# Nanobody design against an HTH araC/xylS-type domain-containing protein from Oxalobacteraceae

Target sequence: MYHQRQGGQRQFSSQLLAVSGEGDLVARLVQWLRPRVHEVIDVDRMADAVAVSSRSLDRRLRLDVGLSLAQLLVRLRMETACSLLETGSHSIKQVACNAGFGTKYNLRRSFAKHMGVLPTEYRERFD

Starting nanobody, numbered sequentially along the chain: EVQLVESGGGLVQAGGSLRLSCVASGITGPLYTMAWYRQPPGNERDWVATIIGFFTKYADSVKGRFTVSRDNAKNTLYLQMNSLEPEDTATYYCWDLYRGIWGQGTLVTVSS

A model of the two together, with the target as the first chain:
């Protein structure tokens, strides 16, 4: 039920590739988002990036990965923040800016909400 | 080149447990943005779980029974499946959301 590699050596389920020769819609969205988490991004901008309607994208994301578009963005931002904290060289202010939270306050609030700890406490686990 | 290989599938009795592994090769760095899917025989695929960094989310049908985890040192994603039921019978796939790649799948059969 699969065949053909496109620029790679893996095989895919035909259900994942039946829609387009450009690859998975969700993968294209994540690839577009990850280097841009520091930017101001709304739903319309995400939908434009992958050339579908906002409603269609949100529905596809919920079906395929169980998240809304807003939830995806916040979680990618949190992942980026965690990665920066783990590598140890960025100030908390730089982490907040580079991960798209803007301020230390927003970063701390998001960490408290989603992780139950402060960013500094998280970093200490990897020193 | 990047490949995902699932393993750990097999035949298990209802109520039993099984741990699936998804090992990435050809990747530098951790498996941060991943999902598990399953395709029951003759049916459409179902989303099972998503992990982004440390955040996880589960389909309602598996919540409380299945757990996703990651071992960064081994570049391996796990799906711990407990309290298995015949309805869990499916081929299970891991999926790298960022790279858009899938593994070949591993068959889980739950007998009553």
């Amino acid at each position: 039920m699969y065949h053909q590699r496109q620029g790679g050596q893996r095989q895919f389920s035909s259900q994942l590739l039946a829609v387009s020769g450009e690859g998975d819609l969700v993968a294209r969205l994540v690839q577009w988002l990850r280097p841009r988490v520091h930017e101001v991004i709304d739903v319309d901008r995400m939908a434009d990036a992958v050339a579908v309607s906002s409603r269609s994208l949100d529905r596809r994301l919920r079906l395929d990965v169980g998240l809304s578009l807003a939830q995806l963005l916040v979680r990618l931002r949190m992942e980026t923040a965690c990665s920066l904290l783990e590598t140890g060289s960025h100030s908390i202010k730089q982490v907040a800016c580079n991960a798209g939270f803007g301020t230390k306050y927003n970063l701390r609030r998001s960490f408290a909400k989603h992780m139950g700890v402060l960013p500094t406490e998280y970093r200490e686990r990897f020193d | 080149e990047v490949q995902l290989v699932e393993s750990g599938g097999g035949l298990v009795q209802a109520g039993g447990s099984l741990r699936l592994s998804c090992v990435a090769s050809g990747i530098t760095g951790p498996l941060y943005t991943m999902a598990w899917y399953r395709q029951p025989p003759g049916n459409e695929r179902d989303w099972v779980a998503t992990i982004i960094g440390f955040f996880t989310k589960y389909a309602d049908s598996v919540k409380g029974r299945f757990t996703v985890s990651r071992d960064n040192a081994k570049n391996t994603l796990y799906l711990q499946m407990n309290s298995l039921e015949p309805e869990d019978t499916a081929t299970y796939y891991c999926w790298d959301l960022y790279r858009g790649i899938w593994g070949q799948g591993t068959l889980v059969t739950v007998s009553s």

All structures and effects described here are predictions from a structural model, plausible but untested by experiment.

## 1. Thr50Asp + Gly53Asn

Thr50Asp + Gly53Asn was evaluated and predicted to bind far more weakly than the running best, the starting design. In CDR2, Thr50 had packed against target Val65 and hydrogen-bonded to its backbone, while Gly53 only grazed target Glu79. The variant could not be placed reliably. A carboxylate beside the valine may have been costly, but the two substitutions were not separated.

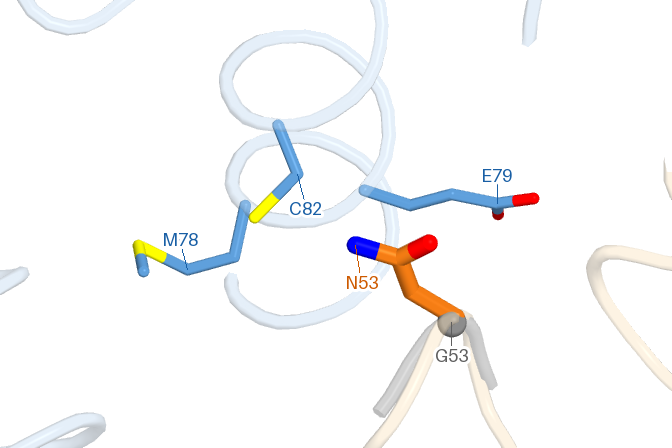
Gly53Asn overlaid on the earlier pose near target Met78, Glu79 and Cys82, with the old residue gray, the new one orange and the target blue. Only one of the repeated predictions is pictured each time, with dashes for its possible hydrogen bonds; a bond that most other predictions lack is treated as absent in the text.

## 2. Tyr32Asp

The Tyr32Asp change helped predicted binding and became the running best. In CDR1, Tyr32 had rested against target Glu79, and Asp32 kept that contact despite bringing two negative charges together. Elsewhere, binder Tyr93 gained packing against target Phe12, and binder Arg45 no longer sat close to the like-charged target Arg60. The local chemistry did not explain the gain, so a small shift in the pose may have contributed.

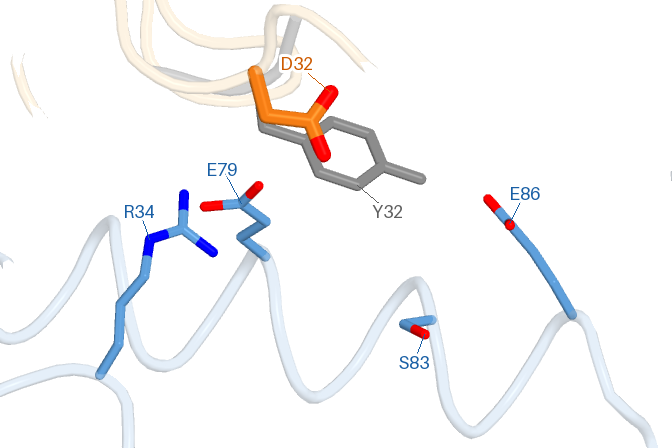
Tyr32Asp with target Arg34, Glu79, Ser83 and Glu86.

## 3. Thr50Glu

With Thr50Glu, the binder was expected to bind the target far less avidly. No dependable pose emerged to replace the threonine's packing and backbone hydrogen bond at target Val65. This substitution stood alone and, together with the earlier aspartate, suggested that the site tolerated an acidic side chain poorly.

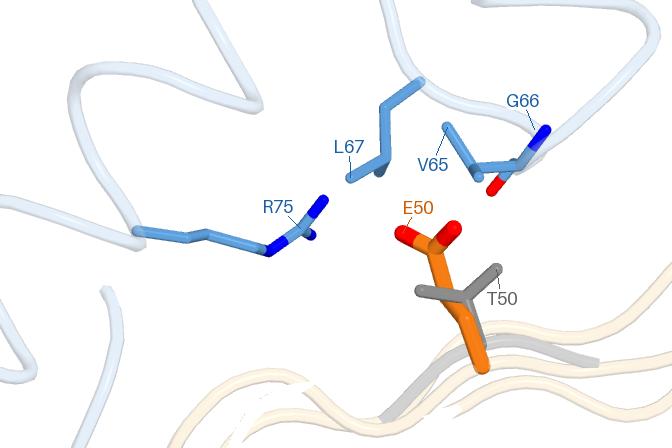
Thr50Glu overlaid on the earlier pose near target Val65, Gly66, Leu67 and Arg75.

## 4. Leu97Tyr

Leu97Tyr was predicted to bind much more weakly than the running best. The CDR3 leucine had made a hydrophobic contact with target Val65, whereas the tyrosine variant had no clear binding mode. A rigid ring with a polar tip was probably too large for this aliphatic patch.

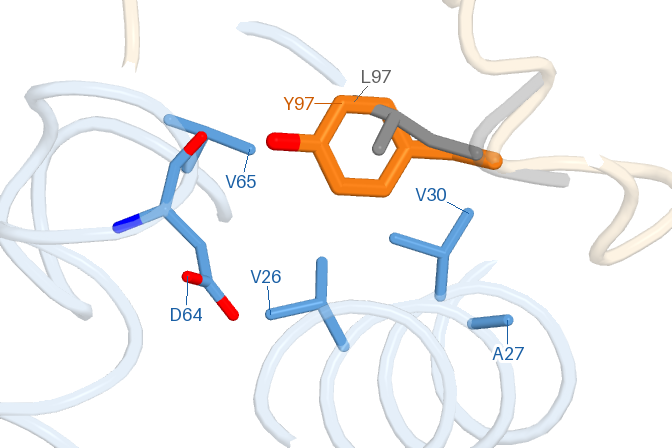
Leu97Tyr overlaid on the earlier pose near target Val26, Val30 and Val65.

## 5. Ile52Glu + Phe55Leu

The Ile52Glu + Phe55Leu change badly hurt predicted binding. Both CDR2 residues had leaned on target Arg75, with Phe55 also reaching Met78 and His114, and the variant's position was left uncertain. Glutamate could in principle pair with the arginine, but it would also remove nonpolar packing and put a charge near target Glu79. Either substitution could have caused the loss.

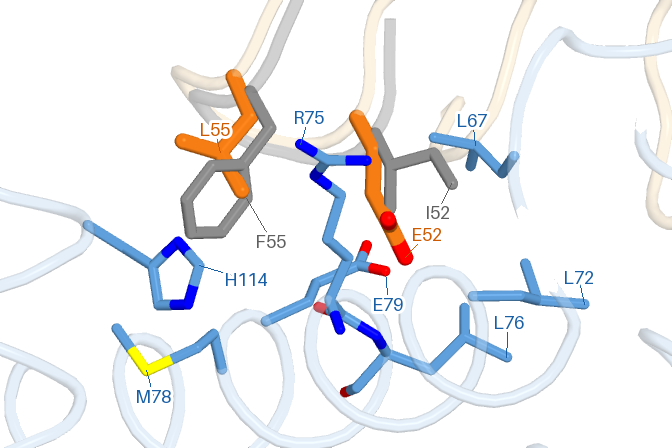
Ile52Glu + Phe55Leu overlaid on the earlier pose near target Arg75, Met78, Glu79 and His114.

## 6. Leu97Ile + Tyr98Leu

With Leu97Ile + Tyr98Leu, the binder was expected to hold the target far less tightly. Leu97 had touched target Val65, and its CDR3 neighbor Tyr98 had lain across target Val30, Gln31 and Arg34, with a backbone hydrogen bond to Gln31. The model found no convincing arrangement for the pair. Losing the broad aromatic surface was a plausible cause, though not an isolated one.

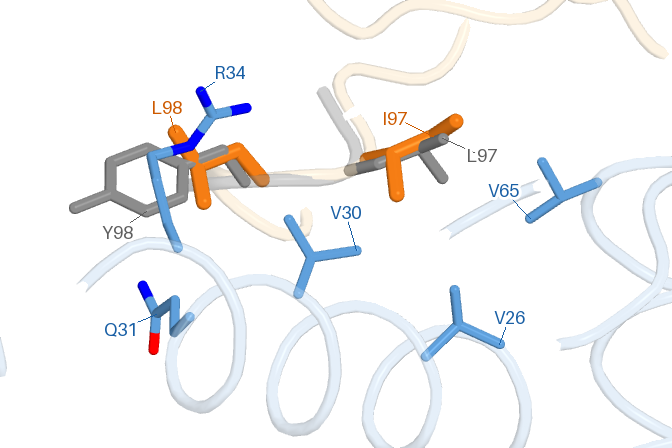
Leu97Ile + Tyr98Leu with target Val26, Val30, Gln31, Arg34 and Val65.

## 7. Gly100Arg

Gly100Arg was evaluated and predicted to bind far more weakly than the running best. Gly100, in CDR3, had only brushed target Ala27, so there was little contact to lose, yet the variant did not dock reliably. There may have been no room for a side chain, or the loop may have needed glycine's backbone freedom.

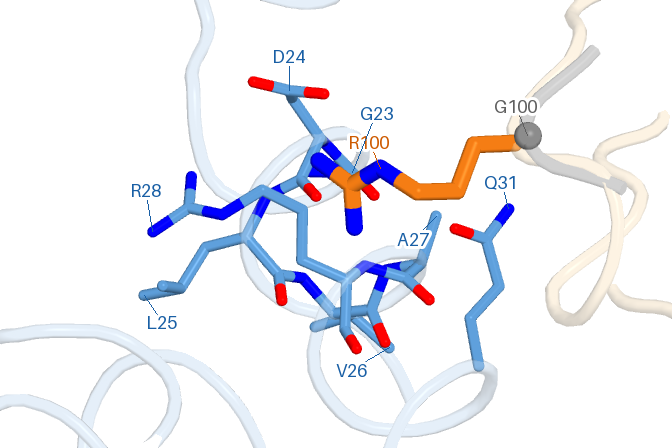
Gly100Arg overlaid on the earlier pose near target Asp24, Ala27, Arg28 and Gln31.

## 8. Phe54Pro + Tyr98Phe

The Phe54Pro + Tyr98Phe change sharply reduced predicted binding. Phe54, in CDR2, had covered target Cys82, Met115 and Tyr122, while Tyr98 had held the Val30, Gln31 and Arg34 patch. No trustworthy pose resulted. Proline shrank one contact surface and constrained the loop, and phenylalanine removed only a hydroxyl from the other; their effects could not be told apart.

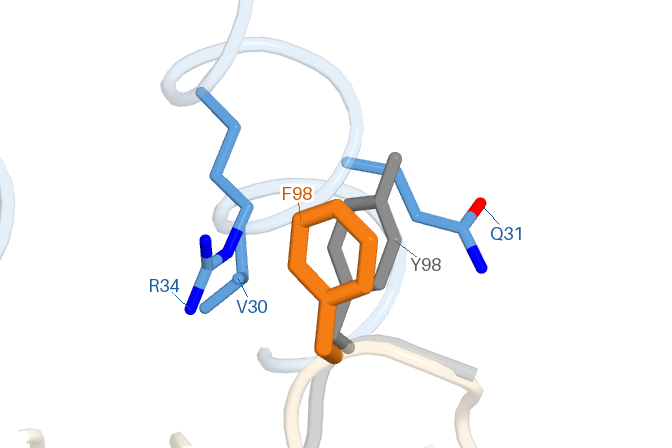
Tyr98Phe overlaid on the earlier pose near target Val30, Gln31 and Arg34.

## 9. Tyr98Asp

With Tyr98Asp, the binder was expected to bind much less avidly, and its placement became uncertain. Aspartate might have paired with target Arg34, but it was too short and polar to reproduce the ring's packing across Val30, Gln31 and Arg34. This single substitution suggested that a complementary charge could not stand in for the tyrosine.

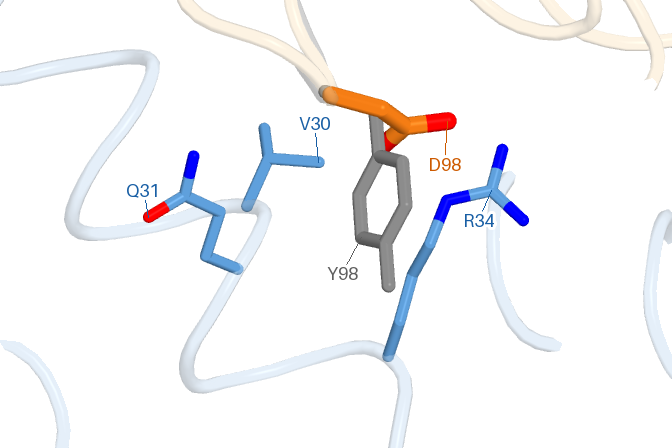
Tyr98Asp overlaid on the earlier pose near target Val30, Gln31 and Arg34.

## 10. Thr33Arg + Thr50Val

Thr33Arg + Thr50Val was predicted to bind far more weakly than the running best. Thr33, in CDR1, had hydrogen-bonded to target Arg34, and Thr50 to the backbone of target Val65. The variant yielded no credible complex. Arginine would face a like charge, and valine would keep threonine's shape without its hydroxyl, so either could have been responsible.

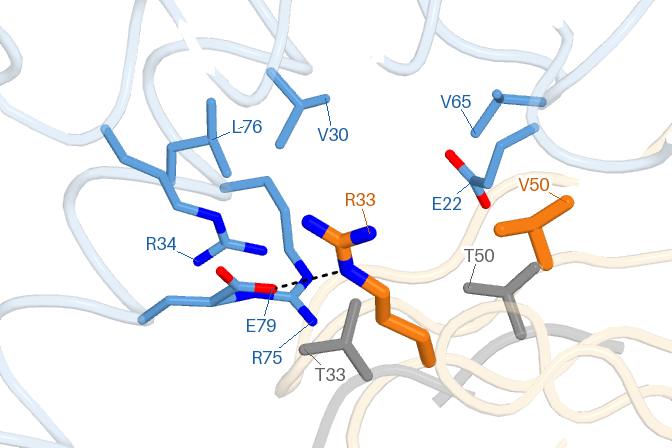
Thr33Arg + Thr50Val with target Arg34, Val65, Arg75 and Glu79.

## 11. Phe55Glu + Tyr98Ser

The Phe55Glu + Tyr98Ser change severely hurt predicted binding. Phe55 had packed against target Arg75, Met78 and His114, and Tyr98 against Val30, Gln31 and Arg34. With both rings replaced by polar groups, the model could not settle on a pose, probably because too much packing was lost across the two patches.

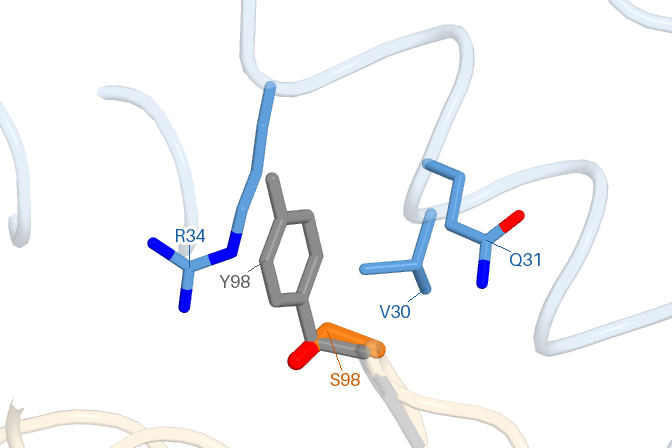
Tyr98Ser overlaid on the earlier pose near target Val30, Gln31 and Arg34.

## 12. Asp32Glu + Gly100Val

With Asp32Glu + Gly100Val, the binder was expected to bind far less avidly, and no reliable geometry was found. Glutamate lengthened the acidic side chain beside target Glu79, while valine added bulk where glycine had skimmed target Ala27. The result echoed Gly100Arg, although greater repulsion at position 32 could also have contributed.

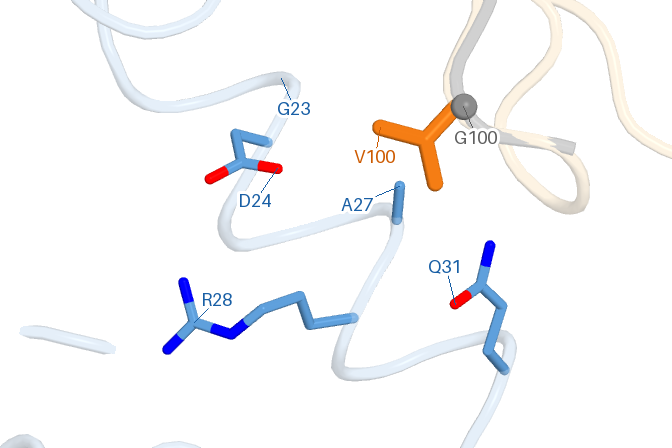
Gly100Val overlaid on the earlier pose near target Gly23, Asp24, Ala27 and Arg28.

## 13. Ile52Leu + Leu97Val

Ile52Leu + Leu97Val was evaluated and predicted to bind much more weakly than the running best. Ile52 had packed against target Arg75 and Leu97 against target Val65. Both substitutions preserved hydrophobicity, yet the variant could not be positioned with confidence. The contacts offered no clear explanation, though branching or reach may have mattered at either site.

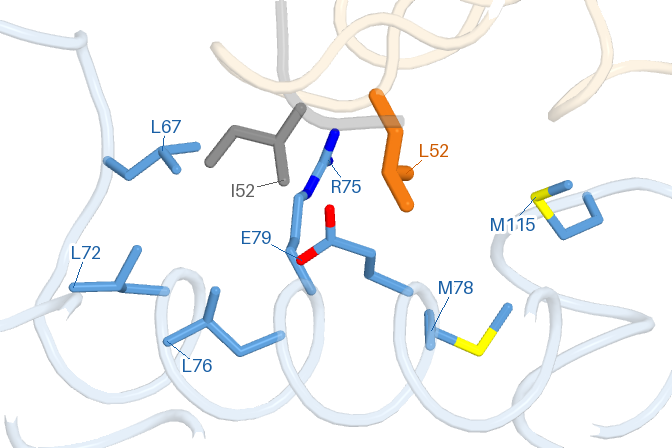
Ile52Leu with target Leu72, Arg75, Leu76 and Glu79.

## 14. Lys57Asn + Leu97Ile

The Lys57Asn + Leu97Ile change greatly helped predicted binding, and both substitutions joined Asp32 in the running best. In CDR2, Lys57 had touched target Gly66 and hydrogen-bonded to its backbone. Asn57 bonded to the backbones of Val65 and Gly66, packed against Leu67 and also hydrogen-bonded to Arg75. A neutral amide, able to both donate and accept, plausibly suited this loop and its neighboring arginine better than a cation did.

Ile97 packed against target Val26 and Val30, where leucine had touched Val65. The credit could not be divided, but isoleucine's presence here pointed toward Tyr98Leu as the likelier problem in variant 6.

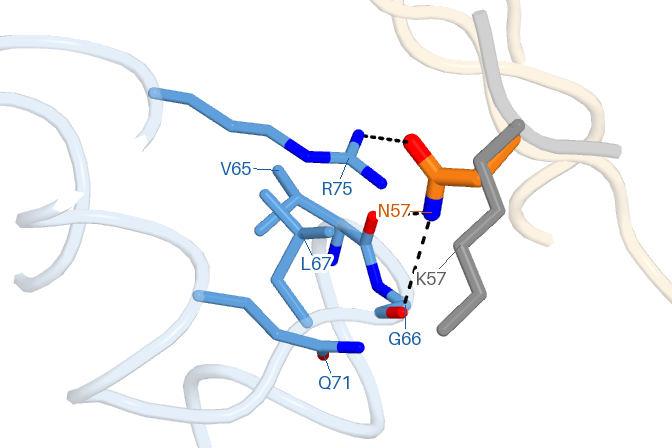
Lys57Asn with target Val65, Gly66, Leu67 and Arg75.

## 15. Asp32Asn + Asn57Lys

With Asp32Asn + Asn57Lys, the binder was expected to bind less avidly than the running best, and neither substitution was kept. Asn32 replaced the like-charge contact with a hydrogen bond to target Glu79, which looked favorable. Lys57 retained contacts with target Gly66 and Leu67 but lost the hydrogen bonds to Val65 and Arg75. That loss was the likelier cause, although the reversion was not tested alone.

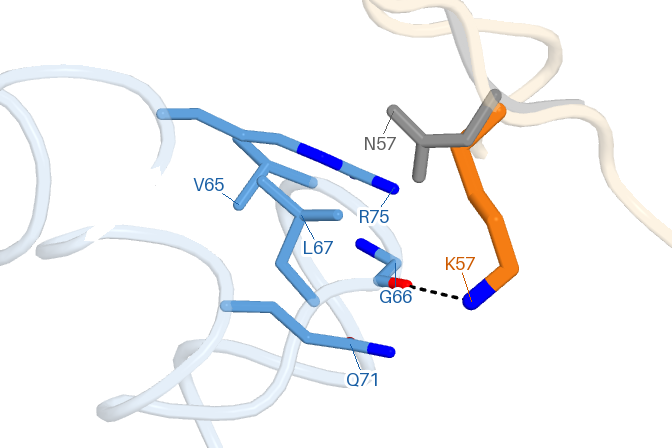
Asn57Lys with target Val65, Gly66, Leu67 and Arg75.

## 16. Phe54Pro + Phe55Leu

Phe54Pro + Phe55Leu was predicted to bind more strongly than the running best and replaced it. Pro54 kept the contacts with target Cys82 and Met115 but gave up Tyr122, while Leu55 still met Arg75, Met78 and His114. Binder Thr56 gained a backbone hydrogen bond to target Arg75, Asn57 packed against that arginine, and Ile97 reached target Val65. Smaller nonpolar residues may have let CDR2 seat more closely. Both substitutions had appeared in much poorer variants, 8 and 5, but with other partners and before Asn57 and Ile97 were in place.

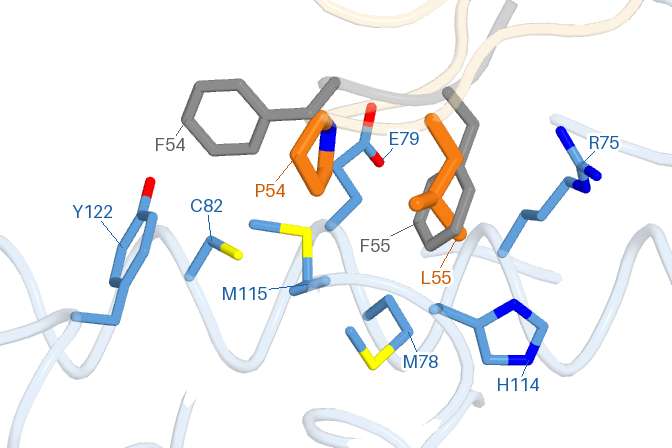
Phe54Pro + Phe55Leu with target Arg75, Met78, Cys82, His114, Met115 and Tyr122.

## What the predictions favored

The best design overall carried Tyr32Asp + Phe54Pro + Phe55Leu + Lys57Asn + Leu97Ile. It had a confidently modelled interface and was predicted to bind far more strongly than the start.

Final sequence: EVQLVESGGGLVQAGGSLRLSCVASGITGPLDTMAWYRQPPGNERDWVATIIGPLTNYADSVKGRFTVSRDNAKNTLYLQMNSLEPEDTATYYCWDIYRGIWGQGTLVTVSS

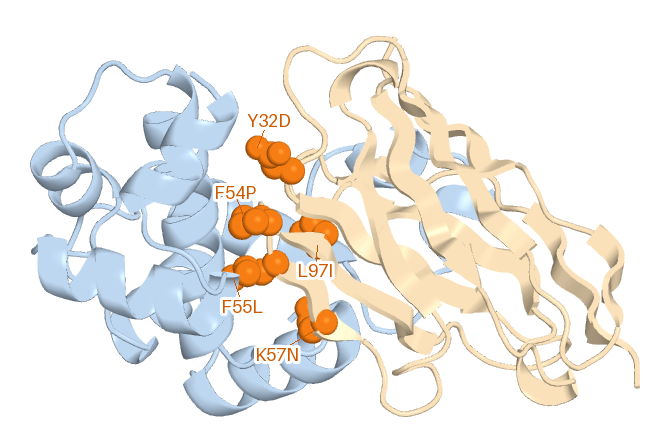
The final complex, with the target pale blue, the binder pale orange and the side chains that differ from the start as orange spheres.

Along the target surface from Arg75 to Cys82, and at His114 and Met115, the predictions favored nonpolar CDR2 residues: Ile52, Pro54 and Leu55. Aromatic rings were not required there. The target backbone at Val65 and Gly66 was best served by compact, neutral hydrogen-bonding residues, Thr50 and Asn57. Framework residues Tyr37 and Trp47, never varied, packed against the same stretch from Asp64 to Gly66.

In CDR3, the predictions favored Ile97 against target Val30 and Val65, Tyr98 across Val30, Gln31 and Arg34, and glycine at position 100, with the unvaried Trp95 covering Val26. Every variant lacking Tyr98 fared much worse, though only aspartate was tested alone. In CDR1, Thr33 hydrogen-bonded to target Arg34 and Glu79, and aspartate was preferred to tyrosine at position 32 despite the adjacent like charge.

The clearest things to avoid, each from a single substitution, were glutamate at binder position 50, tyrosine at 97, aspartate at 98 and arginine at 100. Paired substitutions also cautioned against new charges at 33, 52 and 55, and against lysine at 57. Overall, the predictions favored close nonpolar packing and neutral hydrogen bonds over added charges.